# Nanobody design against a bacterial UspA domain-containing protein

Target sequence: MTVVLAWTTTPEGRAAEETAVAEARRRSLDLVVVPMQEGTPQVAADGVQVRVHEPDERDRDLAGDFLDIAAEEDATLIVIGVRHRSAIGKLILGSTAQQVLLEAAAPVLAVKAAR

Starting nanobody, numbered sequentially: QVQLQESGGGSVQAGGSLTLSCAASGYTSILDYMGWFRQAPGKENEGVAAINLFTGETTYADSVKGRFTISRDNAKDTVYLRMNSLKPEDTAIYYCASWYYTPDGNAFFLYWGQGTQVTVSS

The predicted pose of the binder on its target:
């Protein structure tokens, strides 16, 4: 059982990383970091075992790869960053995040950018 | 743990009406809000209407105020979007969403339906 993070370097992605670390610590679970963009995740988390699980990027189905990883890692929580701009929560989702929300077997925790 | 199923989409002529339904199932007692978002081709998701499930307070996008009404059937865990005076610019995929906030308010658990197509022809 794990917490799985969709890792990005956007402001909402950094907020999601912080939240995912906190949730993994609170739940006493490992944190699995899945890069959704180029870059090397550097996730520091005292008291949390962190590992990186790279998508298999040969096809162009990044959302499908993420969902496969979440299933393989026995995710009990998925954490993603979302852009949120209005009183009704004008939610800006790329196709990857939208597919994750539609198809995930585990709860999805959405995180706004820090103020 | 929460599943959302939309229904009621379809095609209508401008000036017509449709009512969308969204049935929530699973552990729904924790939800704070339900609402509707829409996405027209090539555009960002747009919030349309939301209802606070605890207080009944409603919120609407300016573009739909006076034409759309969100309501909830507490007995069935269903929300409705009654859409009157439909315009071609209301053409979009409409998604039901539901969410509840973490205690610090910085994050929320978000559930998202598959979407239902609404097409308004002139």
């Amino acid at each position: 059982m794990t917490v799985v993070l969709a890792w990005t370097t956007t402001p909402e992605g950094r907020a999601a990383e912080e939240t995912a670390v906190a949730e993994a610590r609170r739940r006493s679970l490992d944190l699995v970091v899945v890069p959704m963009q180029e870059g090397t995740p550097q996730v520091a988390a005292d008291g949390v075992q962190v590992r990186v699980h790279e998508p298999d990027e040969r096809d162009r189905d990044l959302a499908g790869d993420f969902l496969d990883i979440a299933a393989e890692e026995d995710a009990t929580l998925i954490v993603i960053g979302v852009r949120h701009r209005s009183a009704i929560g004008k939610l800006i989702l790329g196709s990857t995040a939208q597919q994750v929300l539609l198809e995930a077997a585990a709860p999805v925790l959405a995180v706004k950018a820090a103020r | 743990q929460v599943q959302l199923q939309e229904s009621g989409g379809g095609s209508v002529q401008a000036g017509g009406s449709l009512t969308l339904s969204c049935a929530a199932s699973g552990y729904t007692s924790i939800l704070d809000y339900m609402g509707w978002f829409r996405q027209a081709p090539g555009k960002e998701n747009e919030g349309v209407a939301a209802i606070n499930l605890f207080t009944g307070e409603t919120t609407y996008a300016d573009s739909v105020k006076g034409r759309f009404t969100i309501s909830r059937d507490n007995a069935k865990d269903t929300v409705y979007l009654r859409m009157n005076s439909l315009k071609p610019e209301d053409t979009a995929i409409y998604y039901c969403a539901s969410w509840y906030y973490t205690p610090d308010g910085n994050a929320f658990f978000l559930y998202w339906g598959q979407g239902t197509q609404v097409t308004v022809s002139s």

All structures and binding outcomes here are computed predictions, not laboratory measurements.

## The binder's loops and the target's Ala110–Lys112 stretch

Problem 1. Binder Thr55 has no steady target contact, while Asn106 shares a backbone hydrogen bond with target Lys112. Can T55G/N106D be regarded as beneficial for predicted binding?

Solution. No, it is highly detrimental, and the starting design remains the incumbent. No reliable binding pose emerges, and neither change can be blamed alone.

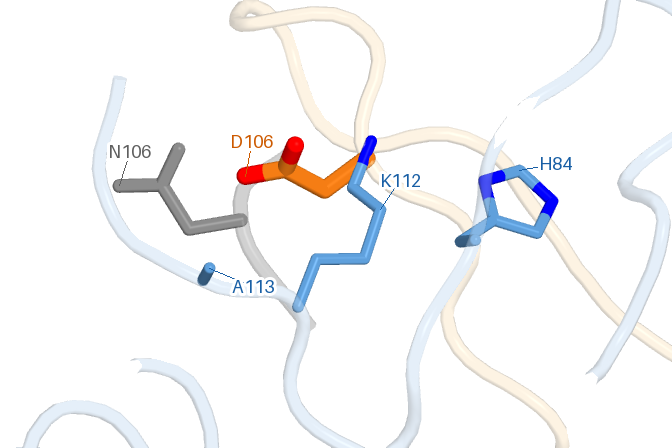
N106D on the earlier pose, with the old side chain gray, the new one orange, and target His84, Lys112 and Ala113 blue. The close-ups each come from a single predicted structure, whose polar contacts are dashed; only those that persist from model to model count as bonds in the text.

Problem 2. Binder Ala107, in CDR3, rests against target Leu109 and Val111. Would A107M strengthen the modelled grip?

Solution. No, it greatly weakens the modelled grip. The binder shifts, with Met107 meeting target Leu91 and bonding to Ala110's backbone, while hydrogen bonds to target Gln98 and Lys112 disappear. Methionine probably cannot fit where alanine sat.

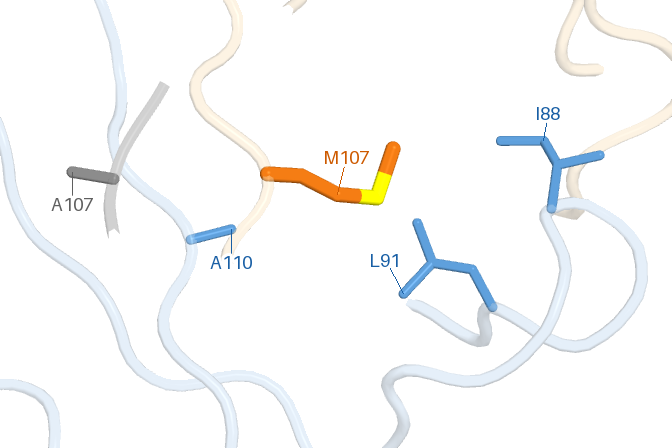
A107M on the new pose, with target Ile88, Leu91 and Ala110.

Problem 3. How does A107Y, at that same site against target Leu109 and Val111, change predicted affinity?

Solution. It probably lowers it. The pose shifts again: Tyr107 touches target Leu91 and hydrogen-bonds to His84 and Ala110. Despite a new salt bridge to target Arg83, binder Asn106 and Phe108 lose their backbone bonds, suggesting that bulk here pushes CDR3 out of register.

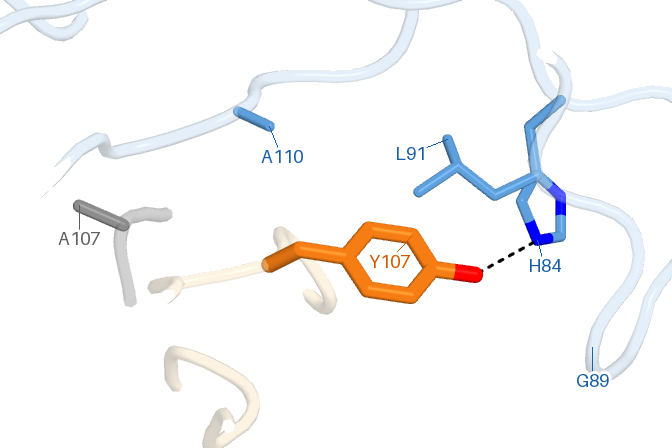
A107Y on the new pose, with target His84, Gly89, Leu91 and Ala110.

Problem 4. Binder Asn106 pairs with the backbone of target Lys112. Is predicted binding diminished in the N106Y variant?

Solution. Yes, sharply. Tyr106 only grazes target Val111, Lys112 and Arg115, and the backbone bond is gone. The large ring may keep the two backbones apart.

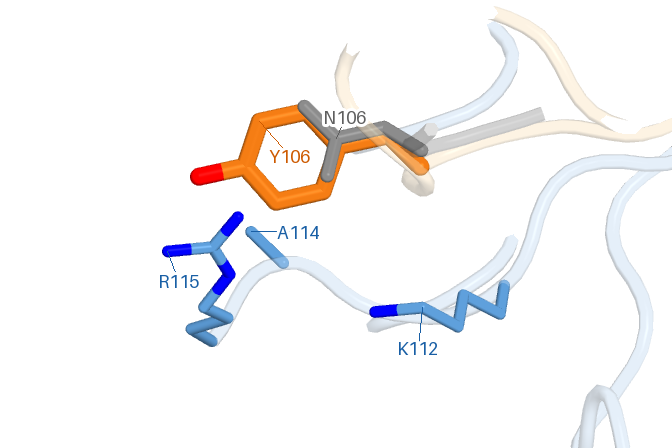
N106Y with target Lys112, Ala114 and Arg115.

Problem 5. Binder Asn52 in CDR2 and Pro103 in CDR3 lack steady target contacts. Would swapping in N52D/P103A be an upgrade for predicted binding?

Solution. No, a steep downgrade. The binder cannot be placed with confidence, which direct contacts do not explain.

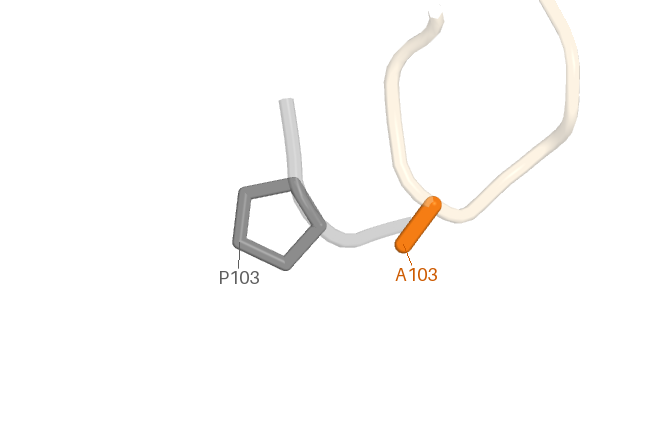
P103A on the earlier pose, with no target residue close enough to draw.

## The binder's hydrophobic side chains

Problem 6. Binder Leu110 touches target Leu101 and pairs with the backbone of Val108. Can L110F be regarded as beneficial for modelled engagement?

Solution. No, it is detrimental. Phe110 contacts target Leu91 as well as Leu101 but gives up the backbone bond. Accommodating the ring may pull CDR3 away from the target strand.

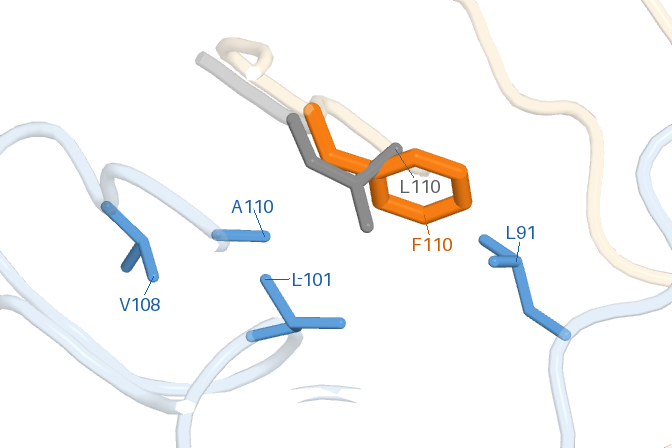
L110F with target Leu91, Leu101, Val108 and Ala110.

Problem 7. Neither binder Phe54 in CDR2 nor Tyr100 in CDR3 consistently touches the target. Would F54N/Y100R strengthen the predicted grip?

Solution. No, the predicted grip is far weaker, with no dependable pose. Contacts offer no explanation, though either ring might support the binder's own loops.

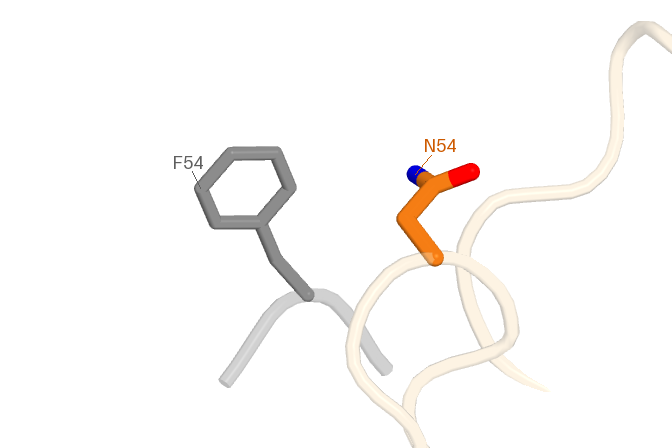
F54N, with no target residue within drawing range.

Problem 8. Binder Ala107 meets target Leu109 and Val111. Neighbouring Phe108 lies against target Val82, Leu91, Ala110 and Lys112, bonding to Ala110's backbone. How does A107T/F108L change expected affinity?

Solution. It probably lowers it greatly. No convincing complex forms. A branched side chain at 107 or the missing ring at 108 could be responsible, but this round cannot separate them.

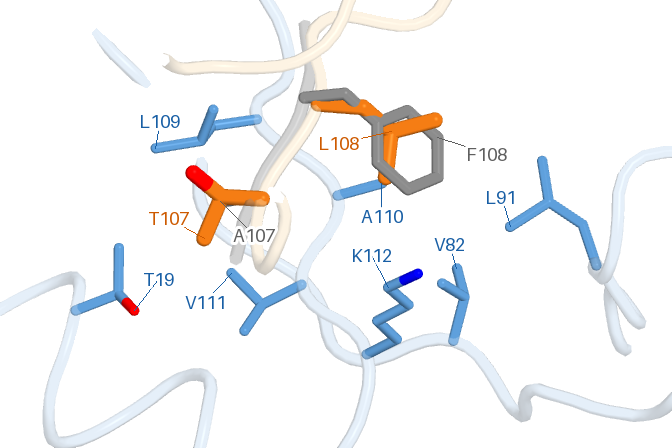
A107T/F108L with target residues including Val82, Leu91, Leu109, Ala110 and Val111.

Problem 9. F108L alone replaces the binder's ring beside target Val82 and Leu91. Is computed binding diminished?

Solution. Yes, severely. Leu108 sits against target Pro107 and Leu109 instead, without the backbone bond to Ala110. Leucine is also hydrophobic, so the ring's size and shape are probably what anchor this segment.

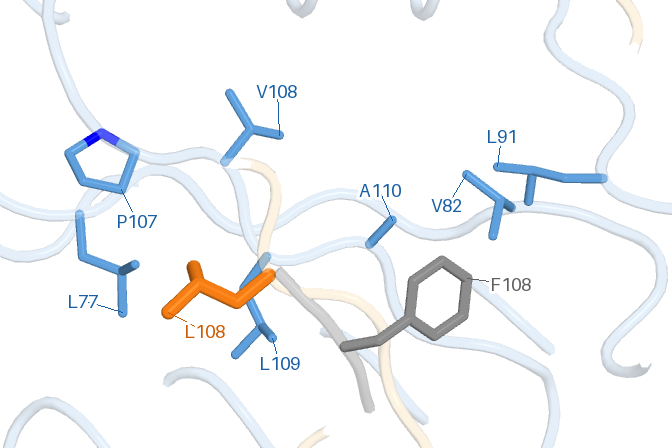
F108L with target residues including Val82, Leu91, Pro107, Leu109 and Ala110.

Problem 10. Binder Ala107 contacts target Leu109 and Val111, while binder Phe109 covers target Leu77, Pro107 and Leu109. Suppose A107F/F109W is swapped in. Would that upgrade predicted binding?

Solution. No, it is a major downgrade, leaving no trustworthy pose. Crowding at 107 would fit the earlier rounds, but tryptophan's own effect is unknown.

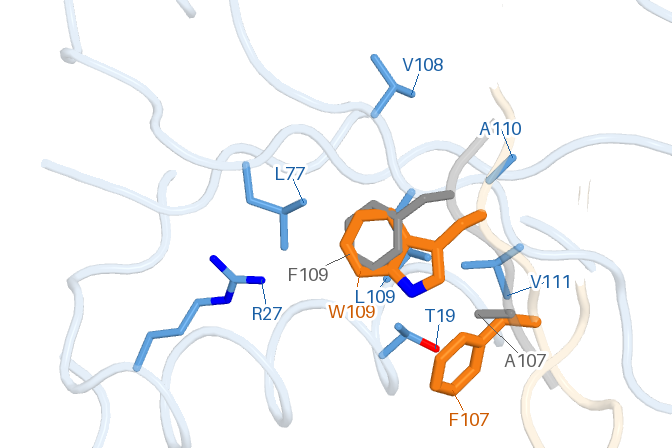
A107F/F109W with target residues including Arg27, Leu77, Leu109 and Val111.

## The interface edge at target Lys112

Problem 11. Binder Glu57 in CDR2 has no steady target partner, and Asn106 bonds to target Lys112's backbone. Can E57S/N106D be regarded as beneficial for predicted engagement?

Solution. Yes, it is beneficial and becomes the incumbent. Ser57 makes no lasting contact, and Asp106 only brushes Lys112. Binder Glu44 gains a salt bridge to target Arg83, and binder Asn45 meets target Ile92. Binder Trp112 trades target Leu102 for Gln98, which loses its hydrogen bond to binder Tyr95.

The new framework contacts may account for the gain, but neither change earns sole credit. N106D also appears in round 1, so its partner change seems to matter.

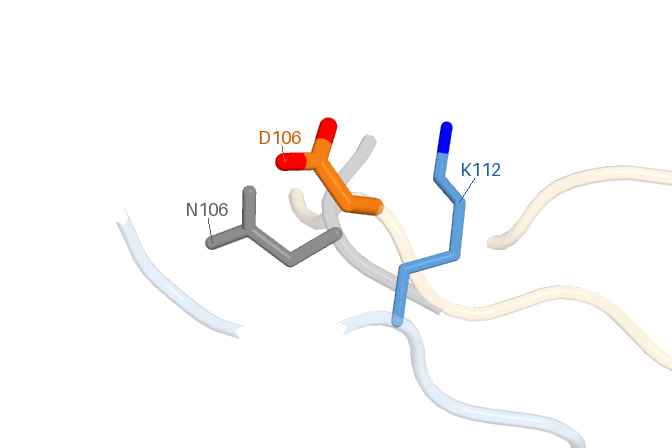
N106D with target Lys112.

Problem 12. Binder Gly105 in CDR3 makes no persistent target contact. Would G105K strengthen the incumbent's modelled grip?

Solution. No, predicted binding stays roughly where it was, and the change is dropped. Lys105 skims target Lys112, apparently adding little, while the Arg83 salt bridge and binder Asn45's contact with target Ile92 lapse.

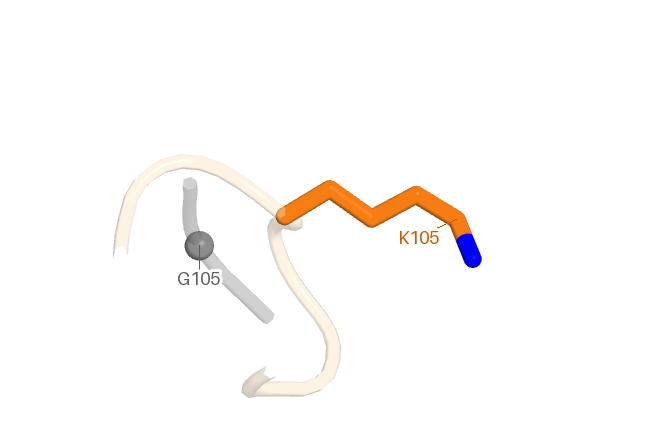
G105K, with no target residue near enough to show.

Problem 13. How does G105P, replacing that same non-contacting glycine, change predicted affinity?

Solution. It probably raises it, and this variant becomes the incumbent. Pro105 scarcely reaches target Lys112, but binder Asp106 now bonds to that residue's backbone. Proline's restricted backbone may hold its neighbour in position.

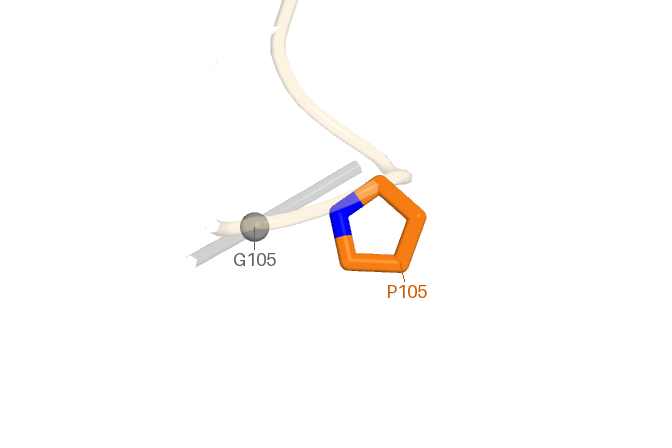
G105P, with no target residue near enough to show.

## The patch around target Leu91 and Leu101

Problem 14. Binder Asp106 bonds to target Lys112. Binder Leu110 now nestles among target Leu91, Leu101 and Ala110, still pairing with Val108. Is predicted binding diminished in the D106T/L110R variant?

Solution. Yes, drastically, and no reliable pose remains. Burying a charge in this hydrophobic patch is a plausible cause, although D106T may contribute.

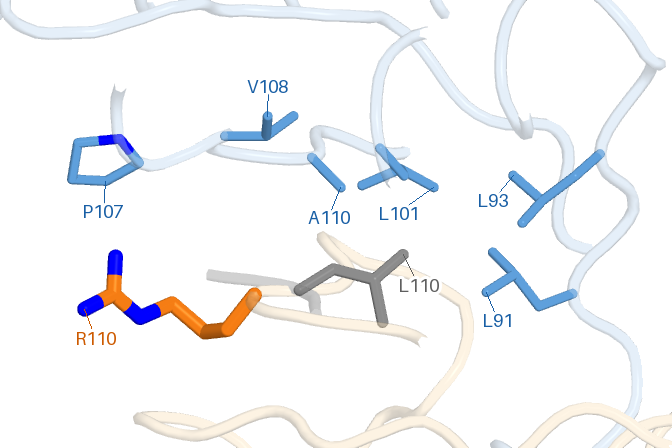
L110R on the earlier pose, with target residues including Leu91, Leu93, Leu101 and Val108.

Problem 15. Binder Leu110 fills that patch, while Tyr111 lightly touches target Pro107. Would swapping in L110R/Y111W upgrade computed binding?

Solution. No, it is a large downgrade, again without a credible pose. Arginine is common to both rounds, making it the likelier cause, though it is not tested alone.

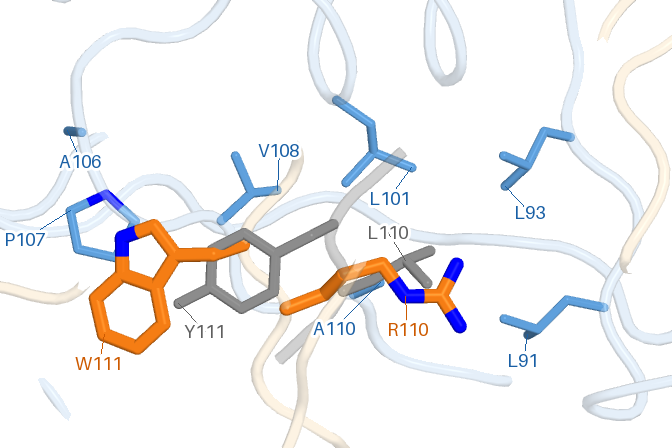
L110R/Y111W with target residues including Leu91, Leu101, Pro107 and Val108.

Problem 16. Binder Phe108 and Leu110 both touch target Leu91 and Ala110, and reach Val82 and Leu101 respectively. Can F108Y/L110I be regarded as beneficial for predicted engagement?

Solution. No, it is detrimental, and the incumbent stays. Both backbone bonds survive, Tyr108 adds a hydrogen bond to target His84, and Ile110 keeps target Leu101. However, neither now contacts Leu91, and the lost hydrophobic packing may outweigh the polar gain.

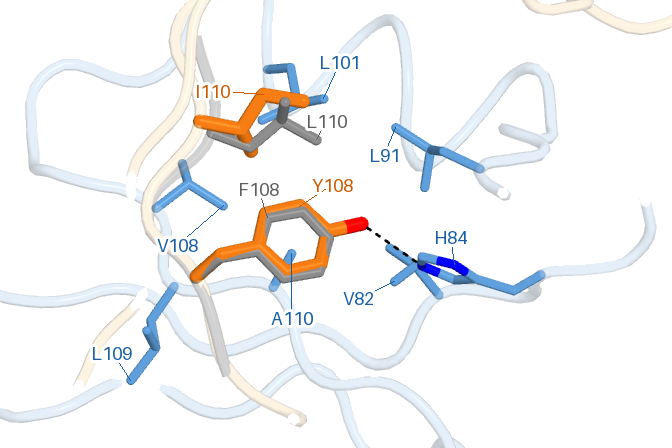
F108Y/L110I with target residues including Val82, His84, Leu91, Leu101 and Ala110.

## The whole interface

The best design carries E57S/G105P/N106D and is predicted to bind far better than the start, with a confidently modelled interface.

Its sequence: QVQLQESGGGSVQAGGSLTLSCAASGYTSILDYMGWFRQAPGKENEGVAAINLFTGSTTYADSVKGRFTISRDNAKDTVYLRMNSLKPEDTAIYYCASWYYTPDPDAFFLYWGQGTQVTVSS

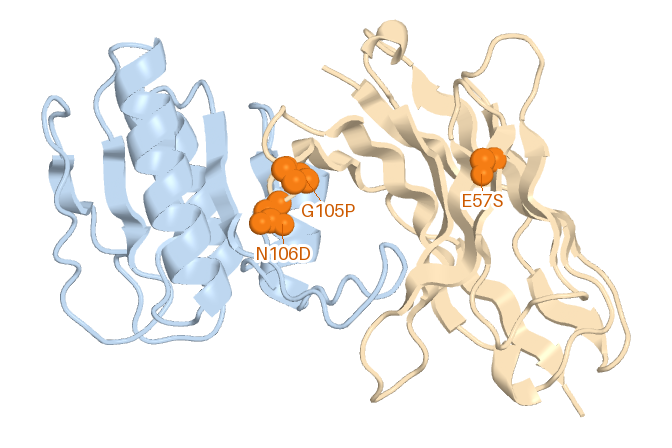
The final complex, with the target pale blue, the binder pale orange and side chains differing from the start as orange spheres.

The predictions favor a CDR3 that runs along the target strand, with binder positions 106, 108 and 110 making backbone bonds to target Lys112, Ala110 and Val108. They favor a small alanine at 107, phenylalanine at 108 and leucine at 110, with Phe109 covering target Leu77, Pro107 and Leu109. Proline suits 105, alongside Asp106 and Ser57 taken as a pair.

The framework completes the modelled interface. Binder Phe37 and Trp112 cover target leucines, acidic Glu44 pairs with target Arg83 and Arg85, and binder Gln39 and Asn45 hydrogen-bond to target Gln98 and Leu93 respectively.

The predictions disfavor bulk at 107, tyrosine at 106, losing the ring at 108, and phenylalanine or probably arginine at 110. They also caution against assuming that loop residues without target contacts are free to change.